The target is a DUF982 domain-containing protein from the Rhizobium/Agrobacterium group.

Target sequence: MARTHWQQPVTIGRDVIAGPHEAIRFMDRHWPPIKGMCFARAHLSCLAALDGRETAEDARLRFEAAVSEAKLH

Starting nanobody, numbered sequentially along the chain: DVQLVESGGGLVQAGGSLRLSCAASGFTGISYYSYWGRQAPGKGREWVSGNDLGTDDTAYASSVKGRFTISRDNAKNTLYLQMNNLKPEDTALYYCARDTKEGDEIRFYWGQGTQVTVSS

Structure prediction before any mutation:
């Protein structure tokens, strides 16, 4: 299985999210109960990046927006 | 000009059904995702449902799963939300949104919304 990694990982507090797979795991396990629109965009985009349908960088940008929307630091 | 225009909202009794439509026009970029969101009085915007335009996969917020169904008609460039077994807590302004890539930019568009009011 191809490994998809971000050259610039996303940091959430002490967690370092290095790619779309880790991002999906984090979103499934550690996200606040109420989901916004950026969450939905990021989750779908990370799945698409793992399938090769979108670039890893596009998924990273959407994941960052979701982190900001949820006010996770 | 890019437009997303929602329709089909209204007043309905609890337990009833509505079908929302979202007509899209003027898009020149590649669209990745279409969404329904809603905003209840005094609350932030909540994601309701999404459709991956590449795989046709669908996803739903837990509060609506099993009751709402997203679908689309590519020939009409229209997104739908079938809402069944409506509850008073579903009362909100419902809007559609679309995610596009235009050149090197990812842009997010949303419509003005259509009001859904569910009476008890």
């Amino acid at each position: 299985m191809a490994r998809t990694h971000w050259q610039q990982p996303v940091t959430i507090g002490r967690d370092v999210i290095a790619g779309p797979h880790e991002a999906i795991r984090f979103m499934d396990r550690h996200w606040p109960p109420i989901k916004g629109m950026c969450f939905a965009r990021a989750h779908l985009s990370c799945l698409a990046a793992l399938d090769g349908r979108e670039t890893a960088e596009d998924a990273r940008l959407r994941f960052e927006a979701a982190v900001s929307e949820a006010k996770l630091h | 000009d890019v437009q997303l225009v929602e329709s089909g909202g209204g007043l309905v009794q609890a337990g009833g059904s509505l079908r929302l439509s979202c007509a899209a026009s003027g898009f020149t970029g590649i669209s990745y995702y279409s969404y329904w969101g809603r905003q209840a009085p005094g609350k932030g915007r909540e994601w309701v449902s999404g459709n991956d335009l590449g795989t046709d996969d669908t996803a739903y917020a837990s509060s609506v799963k099993g009751r709402f169904t997203i679908s689309r008609d590519n020939a009409k460039n229209t997104l739908y939300l079938q809402m069944n077994n409506l509850k008073p807590e579903d009362t909100a302004l419902y809007y559609c949104a679309r995610d596009t890539k235009e050149g090197d930019e990812i842009r997010f568009y949303w419509g003005q919304g259509t009001q859904v009011t569910v009476s008890s």

All structures and outcomes here are computed predictions, and none has been measured in an experiment.

What is the expected binding outcome of K101R, in the nanobody's CDR3?

Result: Probably improved binding. The binder's K101 forms a salt bridge with target D58, whereas the arginine gives this up and only grazes target E54. Elsewhere, binder Y35 gains packing against target L44, while binder Y32 and Y33 stop packing against E54. These contacts do not clearly explain the gain. The mutant becomes the template, meaning the best design so far, on which new mutations are made and against which they are judged.

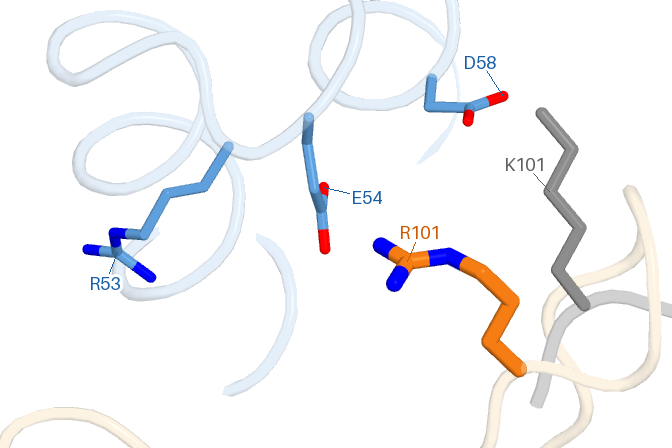
Close-up of K101R, with the old side chain in gray, the new one in orange, and target residues R53, E54 and D58 in blue. These views use one predicted model apiece and draw its polar contacts as dashes; only those that persist from model to model count as bonds in the text.

What's the predicted binding outcome of Y33K, in CDR1?

Result: No meaningful shift. The tyrosine lies against target L44 and S45 and hydrogen-bonds to E54 and the L44 backbone. Lysine still touches L44, hydrogen-bonds to S45 and forms a salt bridge with E54. Binder Y32 also gains contact with E54, and binder R101 bonds to the backbone of target R53, but binder I106 loses its packing against target R62. The gains and losses seem to cancel, and the template stays as it is.

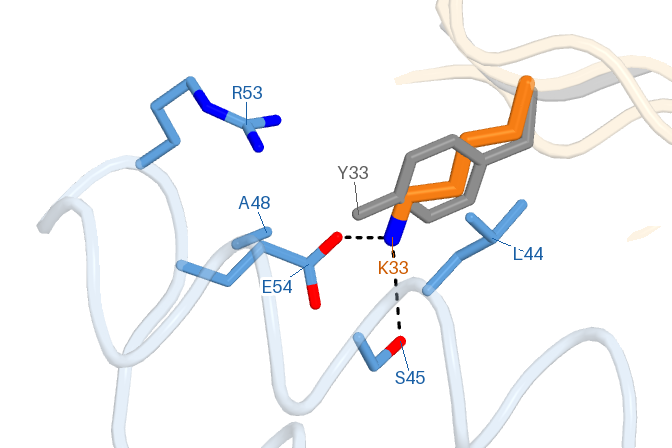
Y33K beside target residues L44, S45, A48, R53 and E54.

Is the Y33A mutant predicted to lose affinity for the target?

Result: No, it is predicted to gain affinity. Alanine gives up the tyrosine's hydrogen bonds and its contact with target S45, keeping only the packing against target L44. Binder Y32 and D52 now settle against L44 too, while binder Y35 loses touch with it. A small side chain here may let its neighbors close around the hydrophobic leucine, which neither tyrosine nor lysine would allow as easily. Y33A joins K101R in the template.

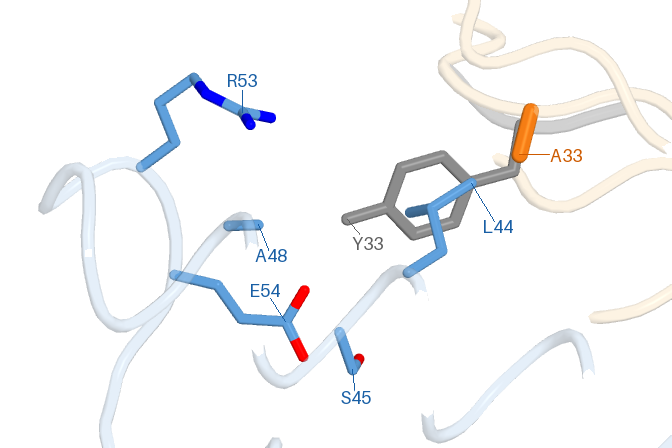
Y33A with target residues L44, S45, A48, R53 and E54.

Should I prioritize D99G, in CDR3, when choosing which binders to make?

Result: No, deprioritize it; predicted binding falls sharply. In the template, binder D99 forms a salt bridge with target R41. The glycine mutant cannot be placed reliably on the target, so there are no new contacts to interpret. Losing the negatively charged partner for R41 is a likely cause, and glycine may also loosen the loop.

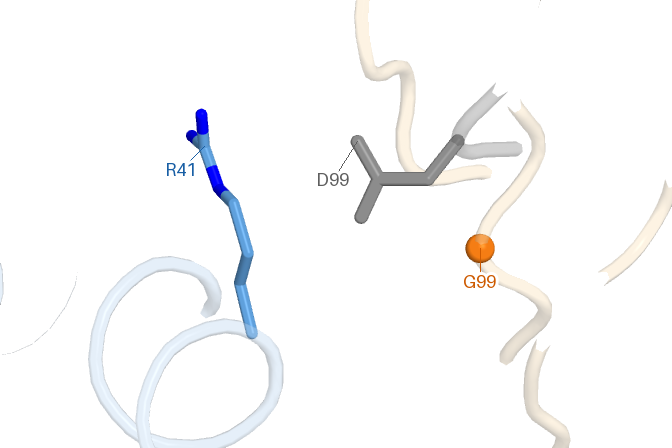
D99G next to target residue R41.

What is the expected binding outcome of R101I, in CDR3?

Result: Probably greatly diminished binding. Binder R101 only brushes target R53 and E54, yet with isoleucine no dependable model of the complex emerges. Such light contacts do not account for so large a drop. One possibility is that a long, positively charged side chain suits the loop or the nearby acidic target residues, while a branched hydrophobic one does not. The template keeps R101.

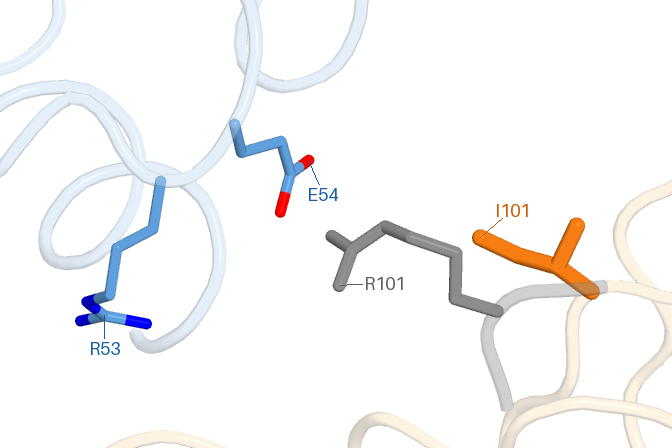
R101I near target residues R53 and E54.

What's the predicted binding outcome of D99T?

Result: A large reduction. Threonine offers a hydroxyl but no charge, so it cannot reproduce the aspartate's salt bridge with target R41, and the mutant's position on the target is uncertain. A small polar side chain appears to be insufficient here, and D99 stays.

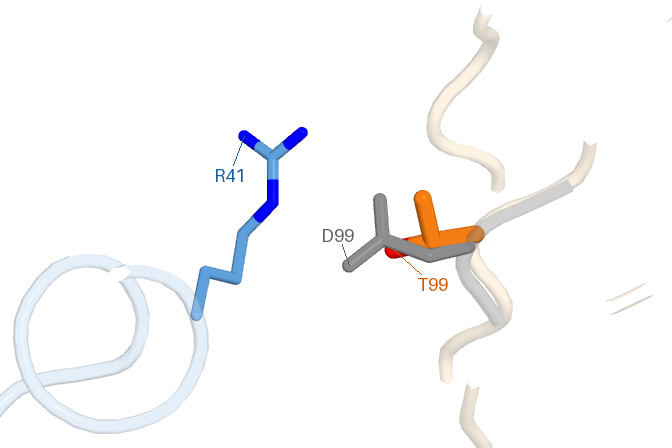
D99T overlaid on the template's pose, with target residue R41.

Is the F108N mutant, altered in CDR3, predicted to lose affinity for the target?

Result: Yes, much of the predicted affinity is lost. Binder F108 rests against target R41, and with asparagine there is no trustworthy bound arrangement. An aromatic ring gives an arginine side chain a broad, flat surface to lie on, which a small polar amide probably cannot supply. The mutation is not kept.

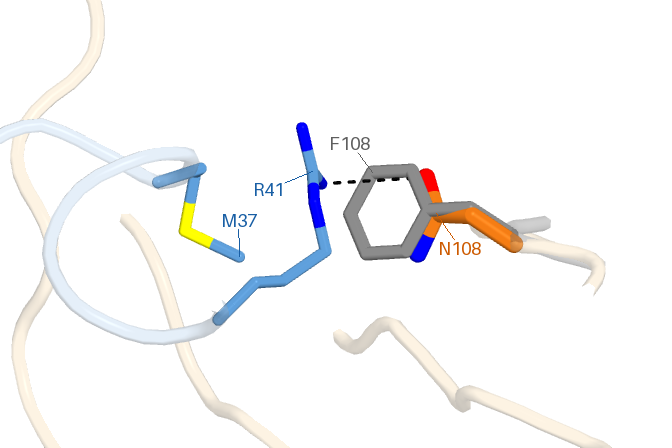
F108N with target residues M37 and R41.

Should I prioritize F108E when choosing which binders to make?

Result: No, deprioritize it; modelled binding drops steeply. Like the phenylalanine, glutamate packs against target R41, and it adds a salt bridge to that residue. Binder W110 also gains contact with target M37, but binder Y32 and A33 both come away from target L44. The extra charge pair apparently cannot make up for the missing ring and the lost packing, perhaps because R41 already has an acidic partner in binder D99. The template retains F108.

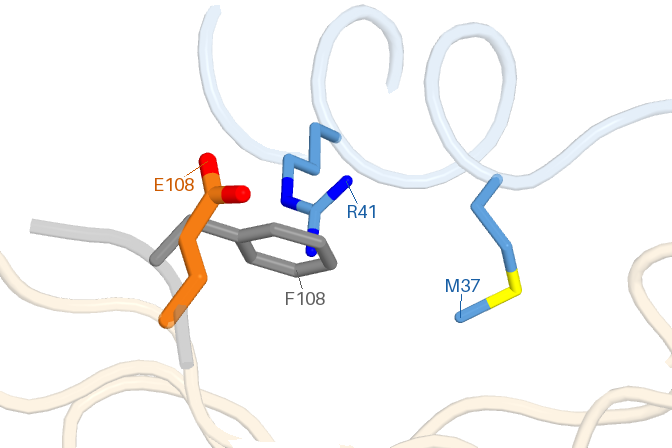
F108E with target residues M37 and R41.

What is the expected binding outcome of Y35E, in CDR1?

Result: Probably much weaker binding. Binder Y35 sits against M37, A40 and R41 on a target helix, and the glutamate mutant finds no convincing placement. Methionine and alanine present a nonpolar surface, so replacing the ring with a carboxylate likely costs packing and puts a charge where it is hard to bury. The template is unchanged.

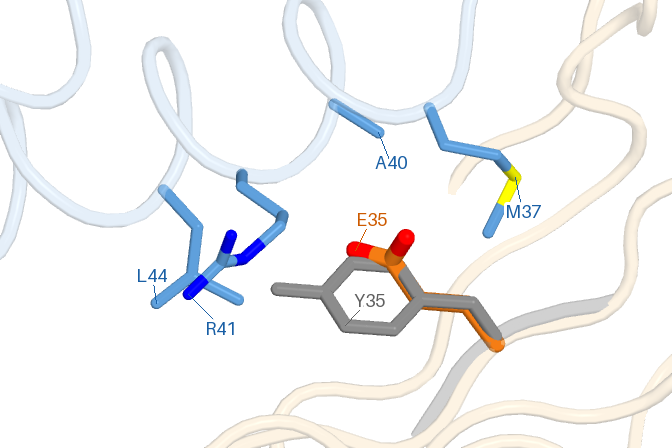
Y35E overlaid on the template's pose, with target residues M37, A40, R41 and L44.

What's the predicted binding outcome of D99Q?

Result: A large reduction. Glutamine is longer than aspartate and neutral. It could in principle hydrogen-bond to target R41, but it cannot form the salt bridge, and the modelled complex is too uncertain to read. Extra reach seems to be no substitute for the charge, so the mutation is set aside.

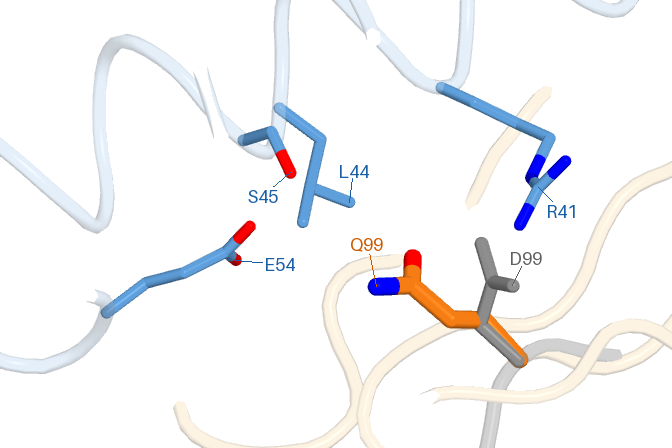
D99Q overlaid on the template's pose, with target residues R41, L44, S45 and E54.

Is the Y35V mutant predicted to lose affinity for the target?

Result: Yes, a large loss of affinity is predicted. The tyrosine spans target M37, A40 and R41, whereas the valine mutant has no reliable fit to the target. Valine is hydrophobic but short and branched, which suggests that this position needs size and shape as well as nonpolar character. Y35 remains in the template.

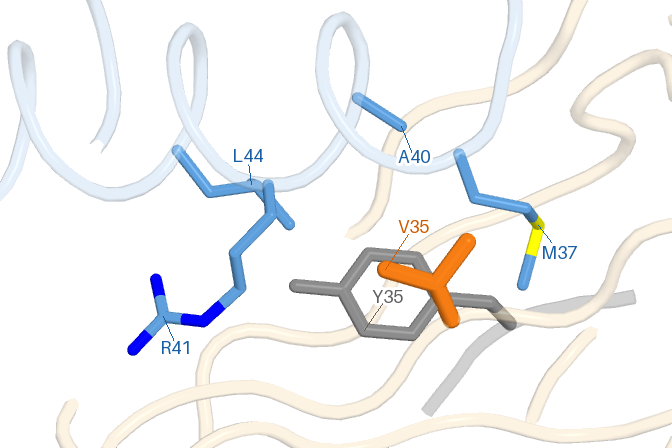
Y35V beside target residues M37, A40, R41 and L44.

Should I prioritize D99N when choosing which binders to make?

Result: No, deprioritize it; expected binding falls a long way. Asparagine has nearly the size and shape of aspartate but lacks the charge that pairs with target R41. Even this modest change leaves the nanobody without a well-defined position on the target. Together with the glycine, threonine and glutamine mutants, it points to the negative charge as the feature that matters. D99 is retained.

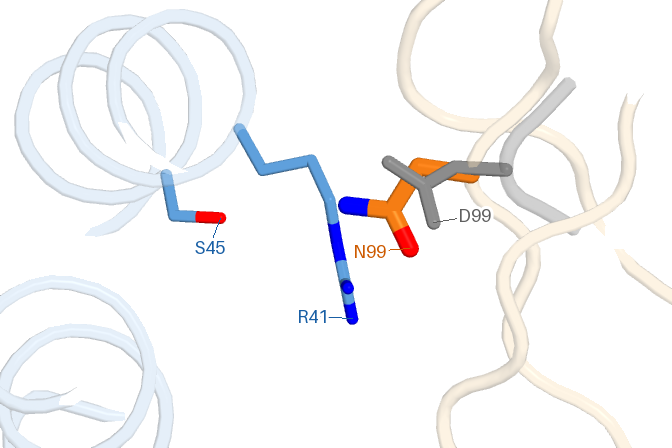
D99N near target residues R41 and S45.

What is the expected binding outcome of Y32R, in CDR1?

Result: Probably improved binding. The tyrosine packs against target L44. Arginine trades that contact for a hydrogen bond to target S45 and a salt bridge with target E54, and binder D99 adds packing to its salt bridge with target R41. The long, positively charged side chain seems well matched to the polar, acidic patch beside L44. Y32R is carried forward with Y33A and K101R.

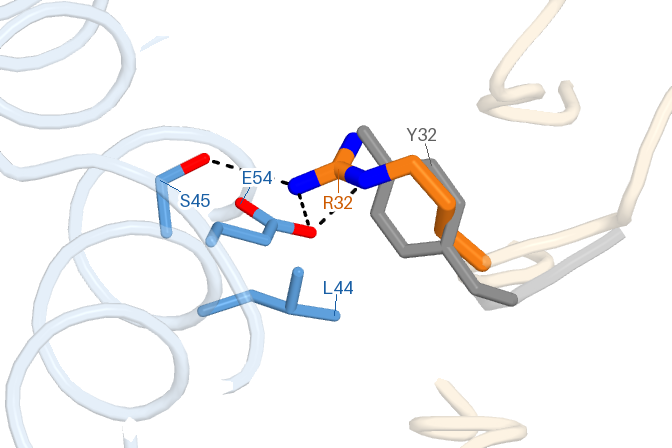
Y32R with target residues L44, S45 and E54.

What's the predicted binding outcome of Y35L?

Result: A large reduction. Leucine keeps the tyrosine's contact with target M37 but no longer reaches A40 or R41. Binder A33 and D52 lose their packing against target L44, and binder R32 exchanges its salt bridge with target E54 for simple packing. New contacts appear, with A33 against R41 and a salt bridge from binder D99 to target R62, but they evidently do not compensate. The aromatic ring may both cover the helix and keep the surrounding contacts aligned. The template keeps Y35.

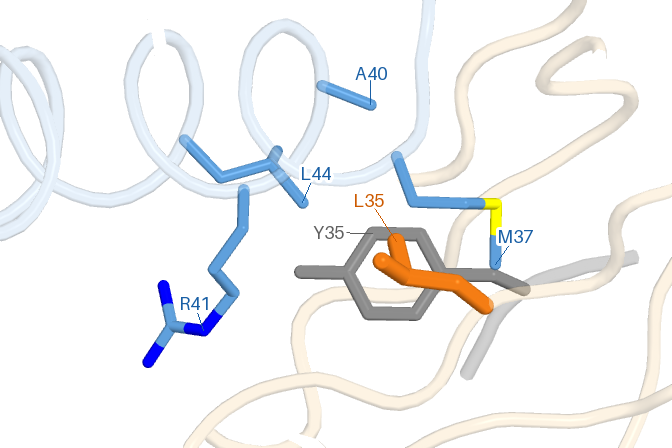
Y35L beside target residues M37, A40, R41 and L44.

Is the R32H mutant predicted to lose affinity for the target?

Result: Yes, predicted affinity is lost. Histidine makes a hydrogen bond to target E54 in place of the arginine's salt bridge, and the hydrogen bond to target S45 disappears. Being shorter and mostly uncharged at neutral pH, it probably cannot engage both residues as arginine does. R32 stays.

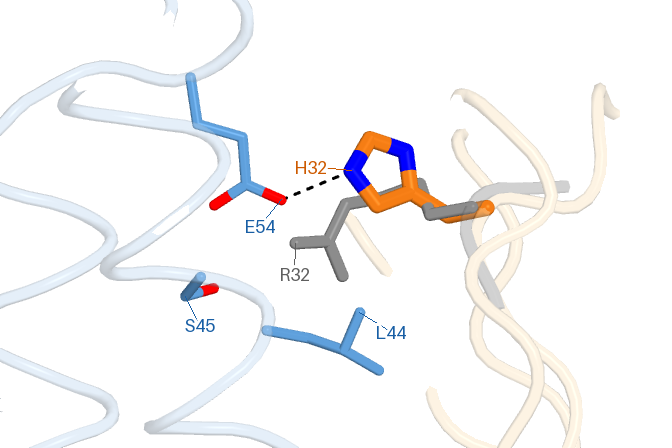
R32H with target residues L44, S45 and E54.

Should I prioritize R32W when choosing which binders to make?

Result: No, deprioritize it; computed binding falls. Tryptophan lies across target L44, S45 and E54 but makes neither the arginine's hydrogen bond nor its salt bridge. Binder Y35 gains contact with L44, while binder A33 loses it and binder D99 no longer packs against target R41. Broad surface contact seems to be worth less here than well-matched polar interactions, and the mutation is not kept.

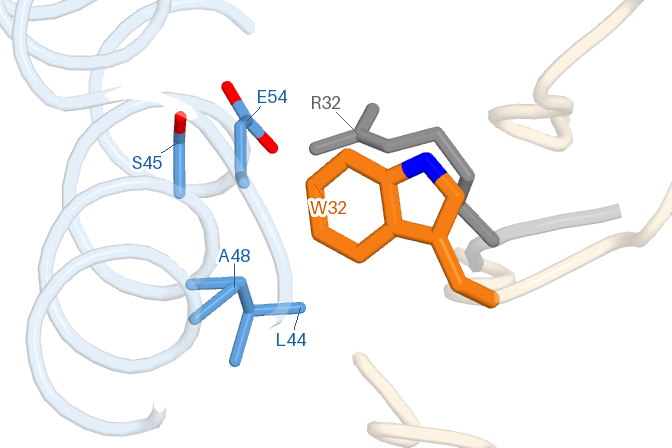
R32W with target residues L44, S45, A48 and E54.

The best design overall carries Y32R, Y33A and K101R. It is predicted to bind far better than the starting nanobody, and its interface is modelled with confidence.

Final sequence: DVQLVESGGGLVQAGGSLRLSCAASGFTGISRASYWGRQAPGKGREWVSGNDLGTDDTAYASSVKGRFTISRDNAKNTLYLQMNNLKPEDTALYYCARDTREGDEIRFYWGQGTQVTVSS

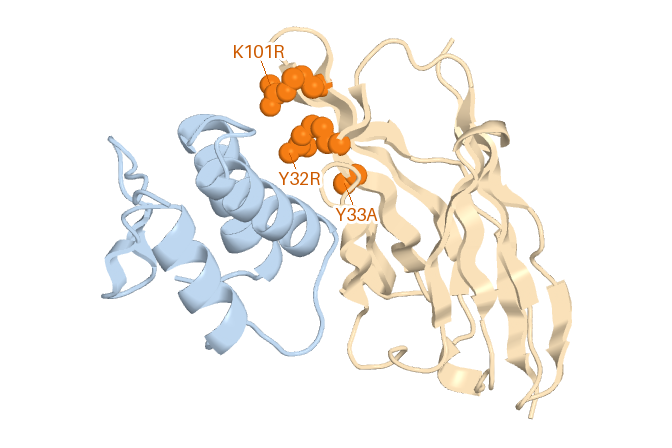
The whole final complex, with the target in pale blue, the binder in pale orange, and the side chains changed by Y32R, Y33A and K101R as orange spheres.

The predictions favor a binder that covers the target's helical surface from M37 to S45 and complements the charges of R41 and E54. At the center, they favor tyrosine at binder position 35 across target M37, A40 and R41, with a negatively charged aspartate at 99 and an aromatic phenylalanine at 108 both meeting R41. Beside these, they prefer a small alanine at 33 against target L44 and an arginine at 32 that reaches target S45 and E54. Arginine is also the best residue tried at 101, although its contacts do not show why.

Other binder residues complete the modelled interface, but no mutant tests them. Framework W47 pairs its backbone with that of target K35 and packs along K35, G36, M37 and A40. Binder E46 meets target I34, binder Y95 meets target M37, and binder I106 lies against target D58 and R62.

The predictions argue against neutral residues at 99, smaller aliphatic or acidic replacements at 35, polar or acidic replacements for the ring at 108, isoleucine at 101, and ring-bearing side chains in place of arginine at 32.